# Mutating an antibody Fv against a DUF2577 domain-containing protein

The target was a DUF2577 domain-containing protein from Eubacteriales.

Target sequence: MKQLIEVIKQVALAAVREDKPTEIVFGTVVTAQPLTVRLSQKRILGPDYLVVRASCEIQCPGEGCAPRCQCDVYQPGDKLILLRFQGGQRYLIFGKEGTL

Starting Fv, with heavy (HC) and light (LC) chains each numbered sequentially: VH: EVQLQQSGPELVQPGASVKISCKTSGYFSFAPRMHWVKQSHGKSLEWIGGINPDNDKTSYKQSFKDKATLTVDKSSSTAYMELNSLTSEDSAVYYCATKDLEYWGQGTLVTVSA VL: DILLTQSPAILSVSPGERVSFSCRASQSVGEALHWFQQRINGSPRLLIEYIDNPASGIPSRFSGSGSGTDFTLTINSVESEDIADYYCQQSAQTPWTFGSGTKLEIK

Predicted structure:
């Protein structure tokens, strides 16, 4: 009984992973222009795979205004936090990985 | 795993327009950008432009800006390229390609009778 | 626009020989240089992306090298199925551009 339960669990997990659910992944910038990101030694994502958040190019009409968006300029070697879209067709860049 | 099926060959007269289709497999909410490439007989490949299906934003090589119009129909997962005011110099094979040119359609031959 | 110059226009080699294809860019493309194969009556096929990263399913006999403006595609042991045209392509800036191509022939 326990052996059958473990087999069923493993089959179910494999089925879920084949659907490529949304998942947080990490990558490293390879080039900035065009933006490209390495997920592993053999996987590089080009611009057609990537979705970026709007740039922080806020025109402040008065003093004391602060940017409300992320003003990131990605450089080669930057470590990124990404969200894989369900199905694995595209990746959202959340931003740079910070340090504590 | 991605398949791109293009419409069949076109034989057209000078001055006419042609609309080429490129159908992708499946219905996915987050389809990648679609690119179009021209290849004249015996010559190299020339990038025409691309379209982002999420927001219909297009980019074109300058020489094609008044020649080509890129559109998408998300409900049918089909991208289109319309070429206007055709001349004999527009006779070529036209490809659609996606995922940073990783996947290509089979090509569509356009022949403009001179 | 970035011009990619491929040389020579035609390579003629014997089966099993090592062959190298040259691509020179008119300005630096960083690492955004890719290689395509096109067999007769076929669509272009991605071989190598980002200088030296083979695409999925590409035989290990294909490799890439180079930097900046000078790039090389190498087949270390040519097979008859490798008869094709080979193109380099840059994606560093729009418009994306392709080289003029090198035709590989087998003696």
């Amino acid at each position: 009984m326990k052996q059958l339960i473990e087999v069923i669990k493993q089959v179910a997990l494999a089925a879920v992973r084949e659907d490529k659910p949304t998942e947080i992944v990490f990558g490293t910038v390879v080039t900035a222009q065009p933006l490209t990101v390495r997920l592993s030694q053999k996987r590089i994502l080009g611009p057609d795979y990537l979705v970026v958040r709007a740039s922080c190019e806020i025109q402040c009409p008065g003093e004391g205004c602060a940017p409300r968006c992320q003003c990131d300029v990605y450089q080669p070697g930057d470590k990124l936090i990404l969200l894989r879209f369900q199905g694995g067709q595209r990746y959202l860049i959340f931003g740079k990985e910070g340090t504590l | 795993e991605v398949q791109l099926q293009q419409s069949g060959p076109e034989l057209v007269q000078p001055g006419a327009s042609v609309k080429i289709s490129c159908k992708t497999s499946g219905y996915f909410s987050f389809a990648p950008r679609m690119h179009w490439v021209k290849q004249s007989h015996g010559k190299s490949l020339e990038w025409i432009g691309g379209i982002n299906p999420d927001n219909d934003k297009t980019s074109y090589k300058q020489s094609f800006k008044d020649k080509a119009t890129l559109t998408v129909d998300k409900s049918s997962s089909t991208a289109y390229m319309e070429l206007n005011s055709l001349t004999s110099e527009d006779s070529a094979v036209y490809y659609c390609a996606t995922k940073d040119l990783e996947y290509w359609g089979q090509g569509t031959l356009v022949t403009v009778s001179a | 626009d970035i011009l990619l110059t491929q040389s020579p226009a035609i390579l003629s080699v014997s089966p099993g020989e090592r062959v190298s294809f040259s691509c020179r860019a008119s300005q630096s493309v960083g690492e955004a240089l890719h290689w395509f194969q096109q067999r007769i009556n076929g669509s272009p096929r991605l071989l190598i992306e980002y200088i030296d990263n083979p695409a999925s399913g590409i035989p290990s006999r294909f490799s890439g090298s180079g930097s900046g403006t000078d790039f090389t595609l190498t087949i270390n042991s040519v097979e008859s199925e490798d008869i094709a045209d080979y193109y380099c392509q840059q994606s560093a800036q729009t418009p994306w551009t392709f080289g003029s191509g090198t035709k590989l022939e087998i003696k």

All structures, gains, losses and neutral results here were computed rather than measured.

## Candidate 1: HC D54->S, HC L101->Y, LC A32->P

This candidate came out far behind the starting baseline in the prediction. HC D54 in CDR-H2 had formed a salt bridge with target R90, which serine cannot do. LC A32 had rested against target P34, while HC L101 had no consistent contact. No reliable pose emerged, leaving the cause unresolved.

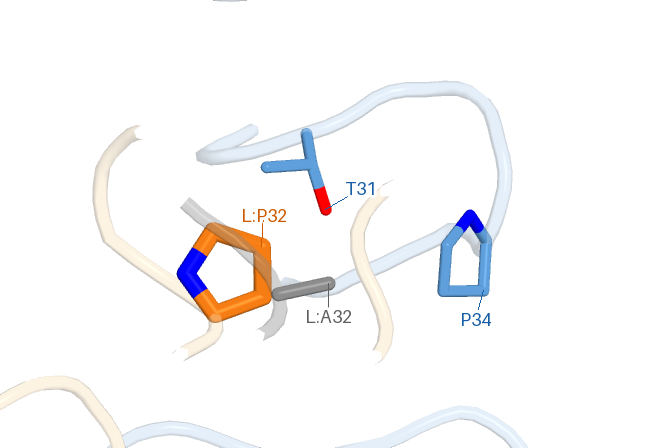
LC A32->P near target T31 and P34, with the old side chain gray, the new one orange and target residues blue. These views use one predicted model apiece and draw its polar contacts as dashes; the description keeps to bonds found in a majority of the models.

## Candidate 2: HC A31->S, HC T98->I

Computed binding went down. The backbone of HC A31 in CDR-H1 had hydrogen-bonded to target R90, and HC T98 in CDR-H3 had grazed target D48. Serine keeps the same backbone groups, and the mutant could not be placed confidently, so contacts did not explain the loss.

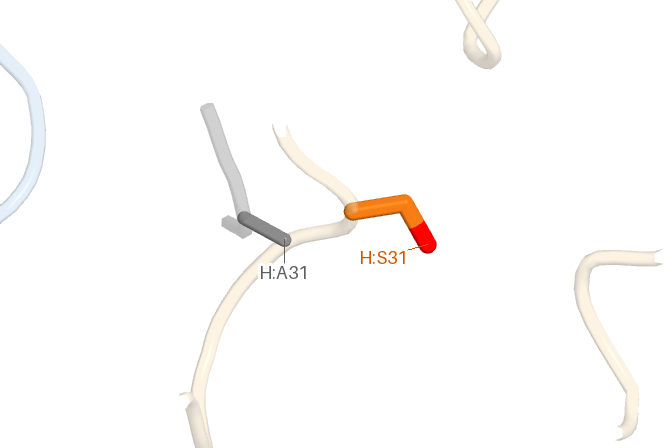
HC A31->S, with no target residue close enough to draw.

## Candidate 3: HC D54->V, HC D100->V

The two valines brought a large predicted loss. HC D100 in CDR-H3 had packed against target G46 and D48 and hydrogen-bonded to the latter's backbone. Valine's side chain can supply neither that bond nor the HC D54 salt bridge, a plausible cost, although no dependable pose was available.

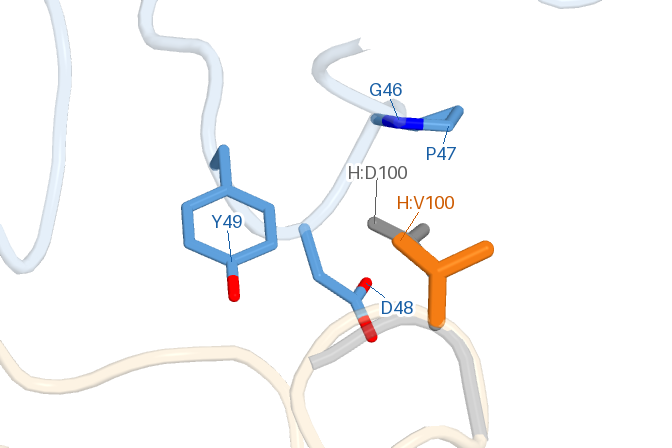
HC D100->V laid onto the baseline pose, beside target G46, P47, D48 and Y49.

## Candidate 4: LC A32->L, LC A92->Q

Predicted affinity was higher, and both mutations entered the baseline. LC L32 in CDR-L1 kept alanine's contact with target P34, offering the proline ring more nonpolar surface. In CDR-L3, where alanine had only brushed the target, LC Q92 hydrogen-bonded to the backbone of target Q33. Either longer side chain could have helped.

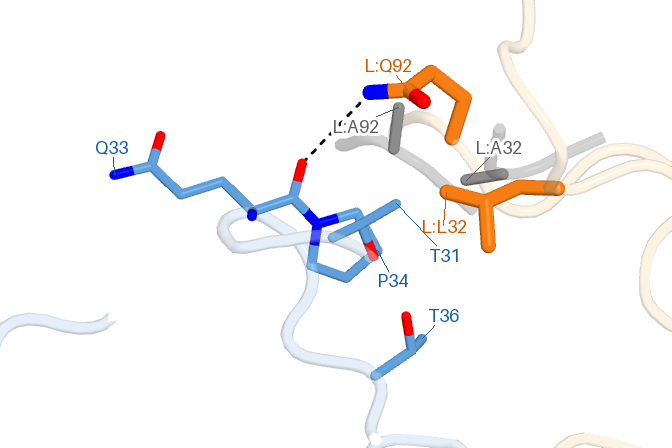
LC A32->L and A92->Q beside target T31, Q33, P34 and T36.

## Candidate 5: LC L32->R, LC Y50->R

These arginines were predicted to diminish binding sharply. LC L32 had covered target P34, while LC Y50 in CDR-L2 had lain against target T36 and I44 and hydrogen-bonded to the G46 backbone. The new pose was uncertain, but two positive charges probably suited this uncharged patch poorly.

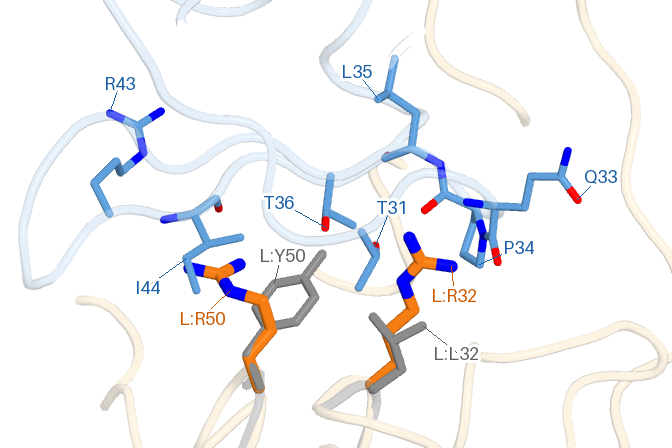
LC L32->R and Y50->R laid onto the baseline pose, near target P34, T36, R43 and I44.

## Candidate 6: HC H35->K, HC K99->M

The pair came out ahead in the prediction and was carried forward. In CDR-H1, HC K35 replaced histidine's hydrogen bond to target D48 with a salt bridge. In CDR-H3, HC M99 gave up lysine's contacts with target Q89, kept its backbone bond to D48 and packed against D48 and Y49. Positive charge may have been better placed at HC 35, though neither mutation was tested alone.

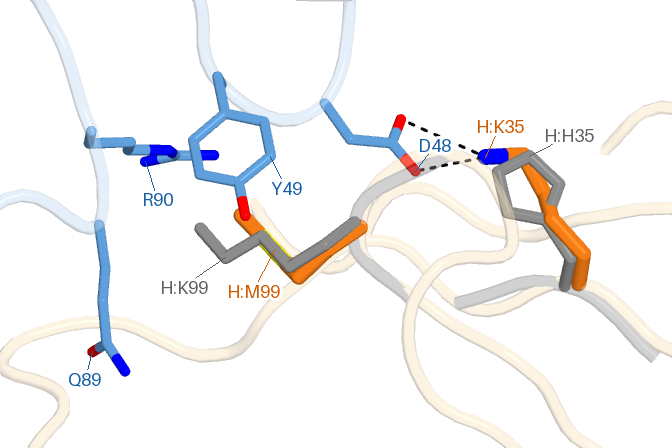
HC K99->M and H35->K with target D48, Y49, Q89 and R90.

## Candidate 7: HC D100->N, LC Y50->V

Computed binding fell steeply. HC N100 preserved aspartate's contacts while removing a negative charge near target D48, seemingly a favorable change. LC V50 still reached target I44 but lost T36, and LC N53 gained a hydrogen bond to target R38. Losing tyrosine's broad ring was the more visible explanation, without clearing asparagine.

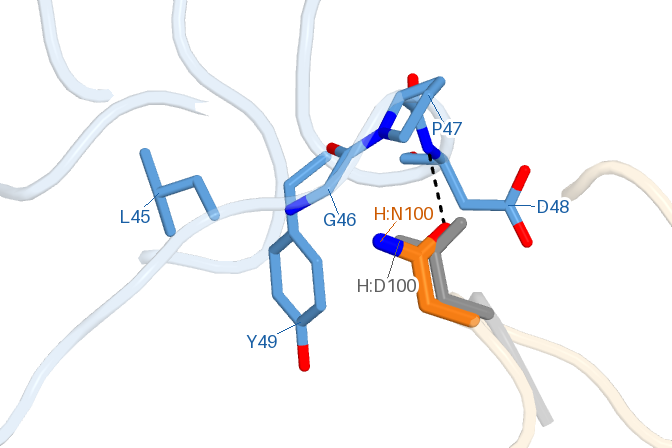
HC D100->N beside target L45 through Y49.

## Candidate 8: HC F28->N, HC D100->E, LC G30->E

A predicted gain made this candidate the baseline. In CDR-H1, HC N28 traded phenylalanine's packing against target Q89 for hydrogen bonds, from its side chain to the Q86 backbone and from its backbone to Q89. The longer HC E100 kept aspartate's contacts and also reached target Y49. LC E30 in CDR-L1 met target T31, where glycine had made no lasting contact.

Elsewhere, LC Y50 regained its bond to the target G46 backbone. Together these additions apparently outweighed losing the HC D54 salt bridge and the HC M99 backbone bond.

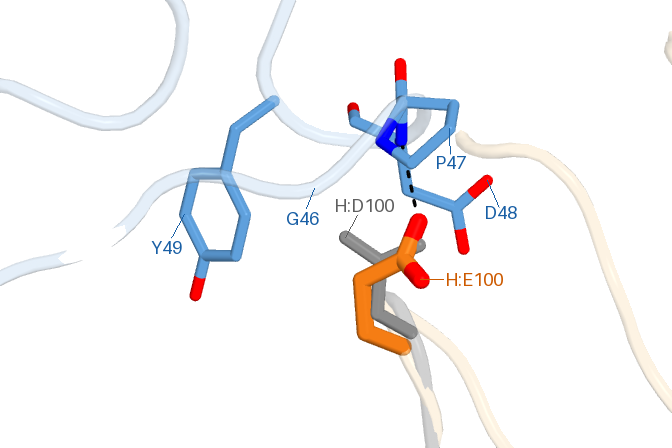
HC D100->E beside target G46, P47, D48 and Y49.

## Candidate 9: HC Y27->L, HC A31->Q, LC P54->L

Predicted affinity was essentially unchanged, and the baseline stayed. HC 27 only skimmed target Q89 as either residue, while HC 31 and LC 54 had no stable contact before or after. These peripheral loop positions appeared tolerant. HC M99 recovered its backbone bond to target D48 without a net benefit.

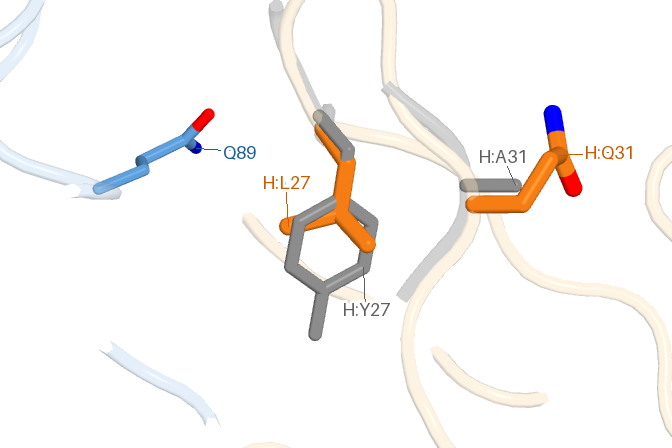
HC Y27->L and A31->Q near target Q89.

## Candidate 10: HC F30->W, HC R33->Q

This CDR-H1 pair fell behind in the prediction. HC W30 packed against target Q89 and R90 as phenylalanine had, although HC N28 lost its bond to Q89. HC Q33 scarcely reached target D48, giving up arginine's salt bridge there and its hydrogen bond to the P47 backbone. Losing that long, positive side chain was the likelier cause.

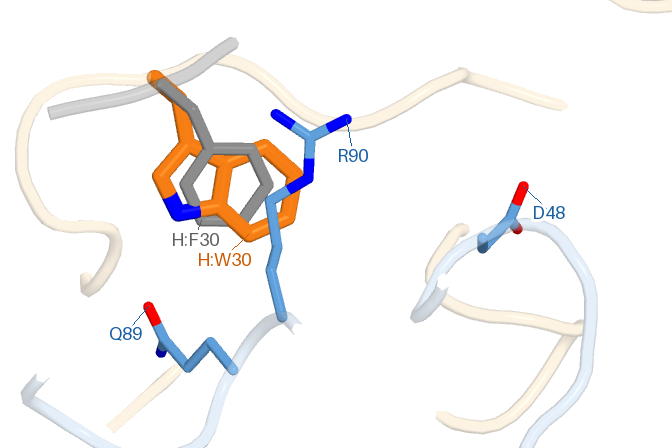
HC F30->W with target D48, Q89 and R90.

## Candidate 11: HC A31->Q, HC P32->S

Predicted affinity was lower. Neither original residue had consistently touched the target, and HC S32 only grazed target D48. However, HC G26, N28 and F30 all lost contacts with target Q89. Since HC A31->Q had appeared in a neutral candidate, the result suggested that the rigid proline had held CDR-H1 in shape.

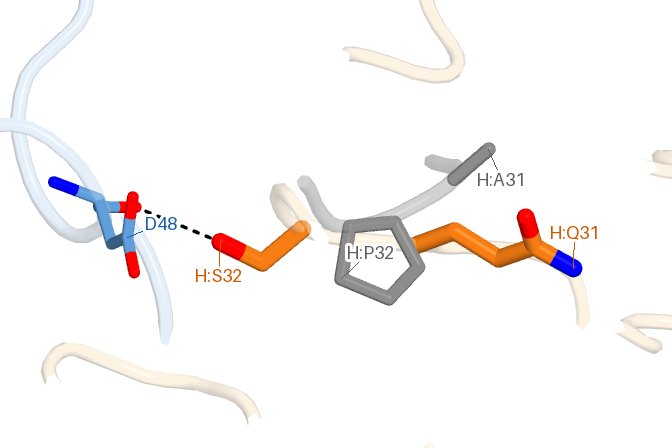
HC P32->S and A31->Q near target D48.

## Candidate 12: HC Y103->M, LC S91->F, LC Q92->W

The result was a predicted loss. HC M103 dropped a marginal contact with target Y49, and LC 91 remained at the fringe of target P34. Replacing a glutamine that by now made little contact, LC W92 packed against target T31 and P34, while LC E30 and L32 lost T31. The bulky indole may have displaced its neighbors.

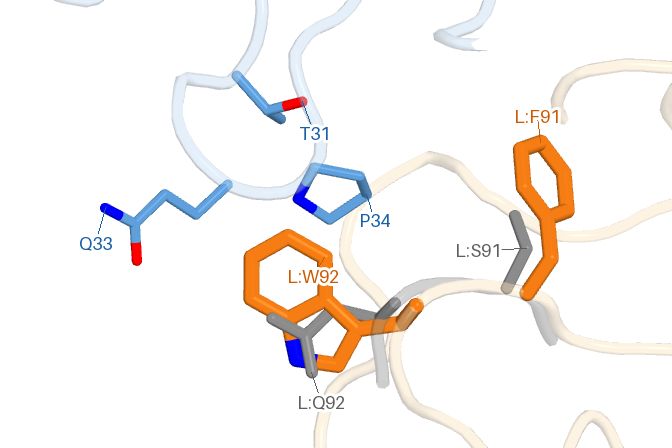
LC Q92->W and S91->F beside target T31, Q33 and P34.

## Candidate 13: HC E100->D, LC L32->F

Computed binding went down with this pair. The shorter HC D100 no longer reached target Y49, whereas LC F32 retained leucine's partners, target T31 and P34. HC R33 also lost its salt bridge, and HC Y27 and N28 took over packing near target Q89 from HC F30. This fitted a preference for glutamate's reach without isolating it.

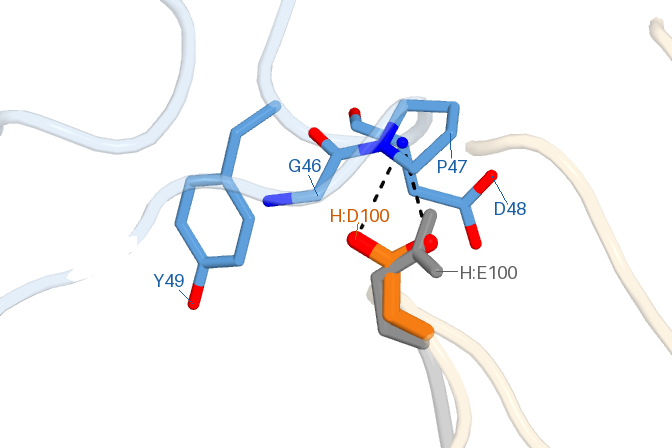
HC E100->D beside target G46, P47, D48 and Y49.

## Candidate 14: HC P53->T, LC E30->T

The prediction came out about level, so neither mutation was kept. HC 53 in CDR-H2 had no persistent contact in either form. LC T30 touched target T31 more lightly than glutamate had, suggesting that this edge contact mattered little.

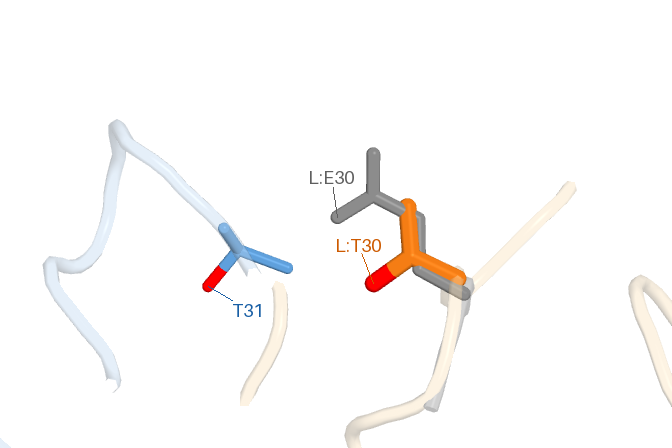
LC E30->T next to target T31.

## Candidate 15: HC R33->I, LC Y50->T

Predicted affinity was far lower. The pose shifted, with HC I33 meeting target Y49 and Q89 instead of P47 and D48. LC T50 kept target I44 but exchanged T36 and G46 for K42. The HC D54 salt bridge returned, while HC N28 and E100 lost backbone bonds. Shortening both side chains probably removed anchors that had oriented the Fv.

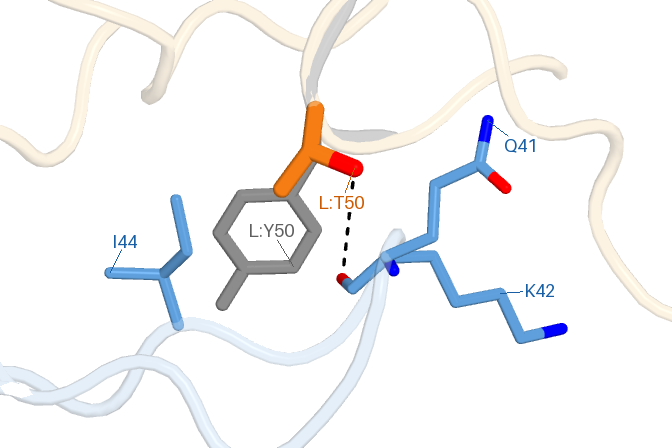
LC Y50->T near target Q41, K42 and I44, with the old binder laid onto the new pose.

## Candidate 16: HC F30->T, HC E100->Q, LC N53->I

Together these were predicted to diminish binding. HC T30 and Q100 kept their packing partners, and LC I53 in CDR-L2 added target I44. However, the HC 100 backbone lost its bond to target D48, HC G26 and N28 lost theirs to target Q89, and LC Y50 left target T36. HC R33 also approached the like-charged target R90. New hydrogen bonds from HC S29 and A31 apparently did not compensate.

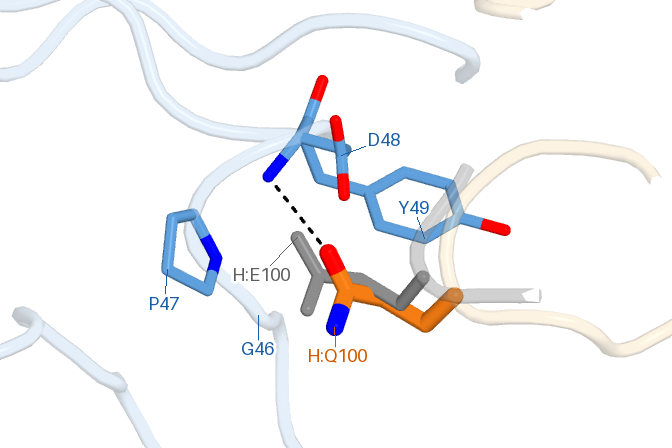
HC E100->Q beside target G46, P47, D48 and Y49.

## Final design and predicted preferences

Candidate 8 was the best overall, far ahead of the start in the prediction, with a moderately confident interface. It carried HC F28->N, H35->K, K99->M and D100->E, plus LC G30->E, A32->L and A92->Q.

Final sequences: VH: EVQLQQSGPELVQPGASVKISCKTSGYNSFAPRMKWVKQSHGKSLEWIGGINPDNDKTSYKQSFKDKATLTVDKSSSTAYMELNSLTSEDSAVYYCATMELEYWGQGTLVTVSA VL: DILLTQSPAILSVSPGERVSFSCRASQSVEELLHWFQQRINGSPRLLIEYIDNPASGIPSRFSGSGSGTDFTLTINSVESEDIADYYCQQSQQTPWTFGSGTKLEIK

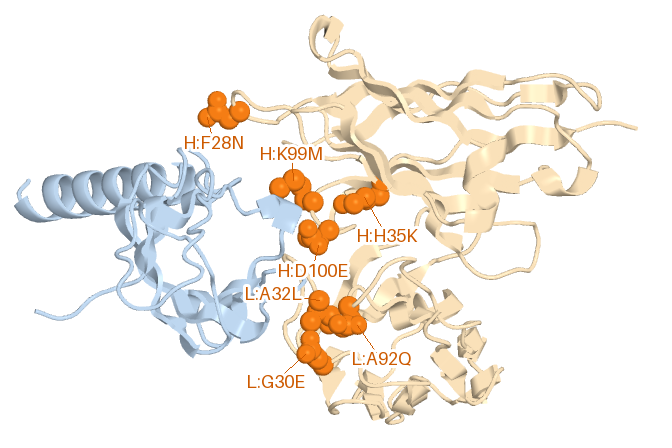
The final complex, with the target pale blue, the binder pale orange and side chains differing from the start as orange spheres.

Because mutations always came in groups, individual preferences remained inferences. Around target D48, the predictions favored positive side chains at HC R33 and K35, with long ones at HC M99 and E100 reaching target Y49. Around target Q86, Q89 and R90, they favored polar HC N28 and aromatic HC F30, probably supported by HC P32. Aromatic LC Y50 suited target T36 and I44, and aliphatic LC L32 suited target T31 and P34.

The predictions disfavored every candidate that replaced HC R33, HC D54 or LC Y50, put bulky aromatics at LC 91 and 92, or neutralized HC 100, despite that acid's closeness to target D48.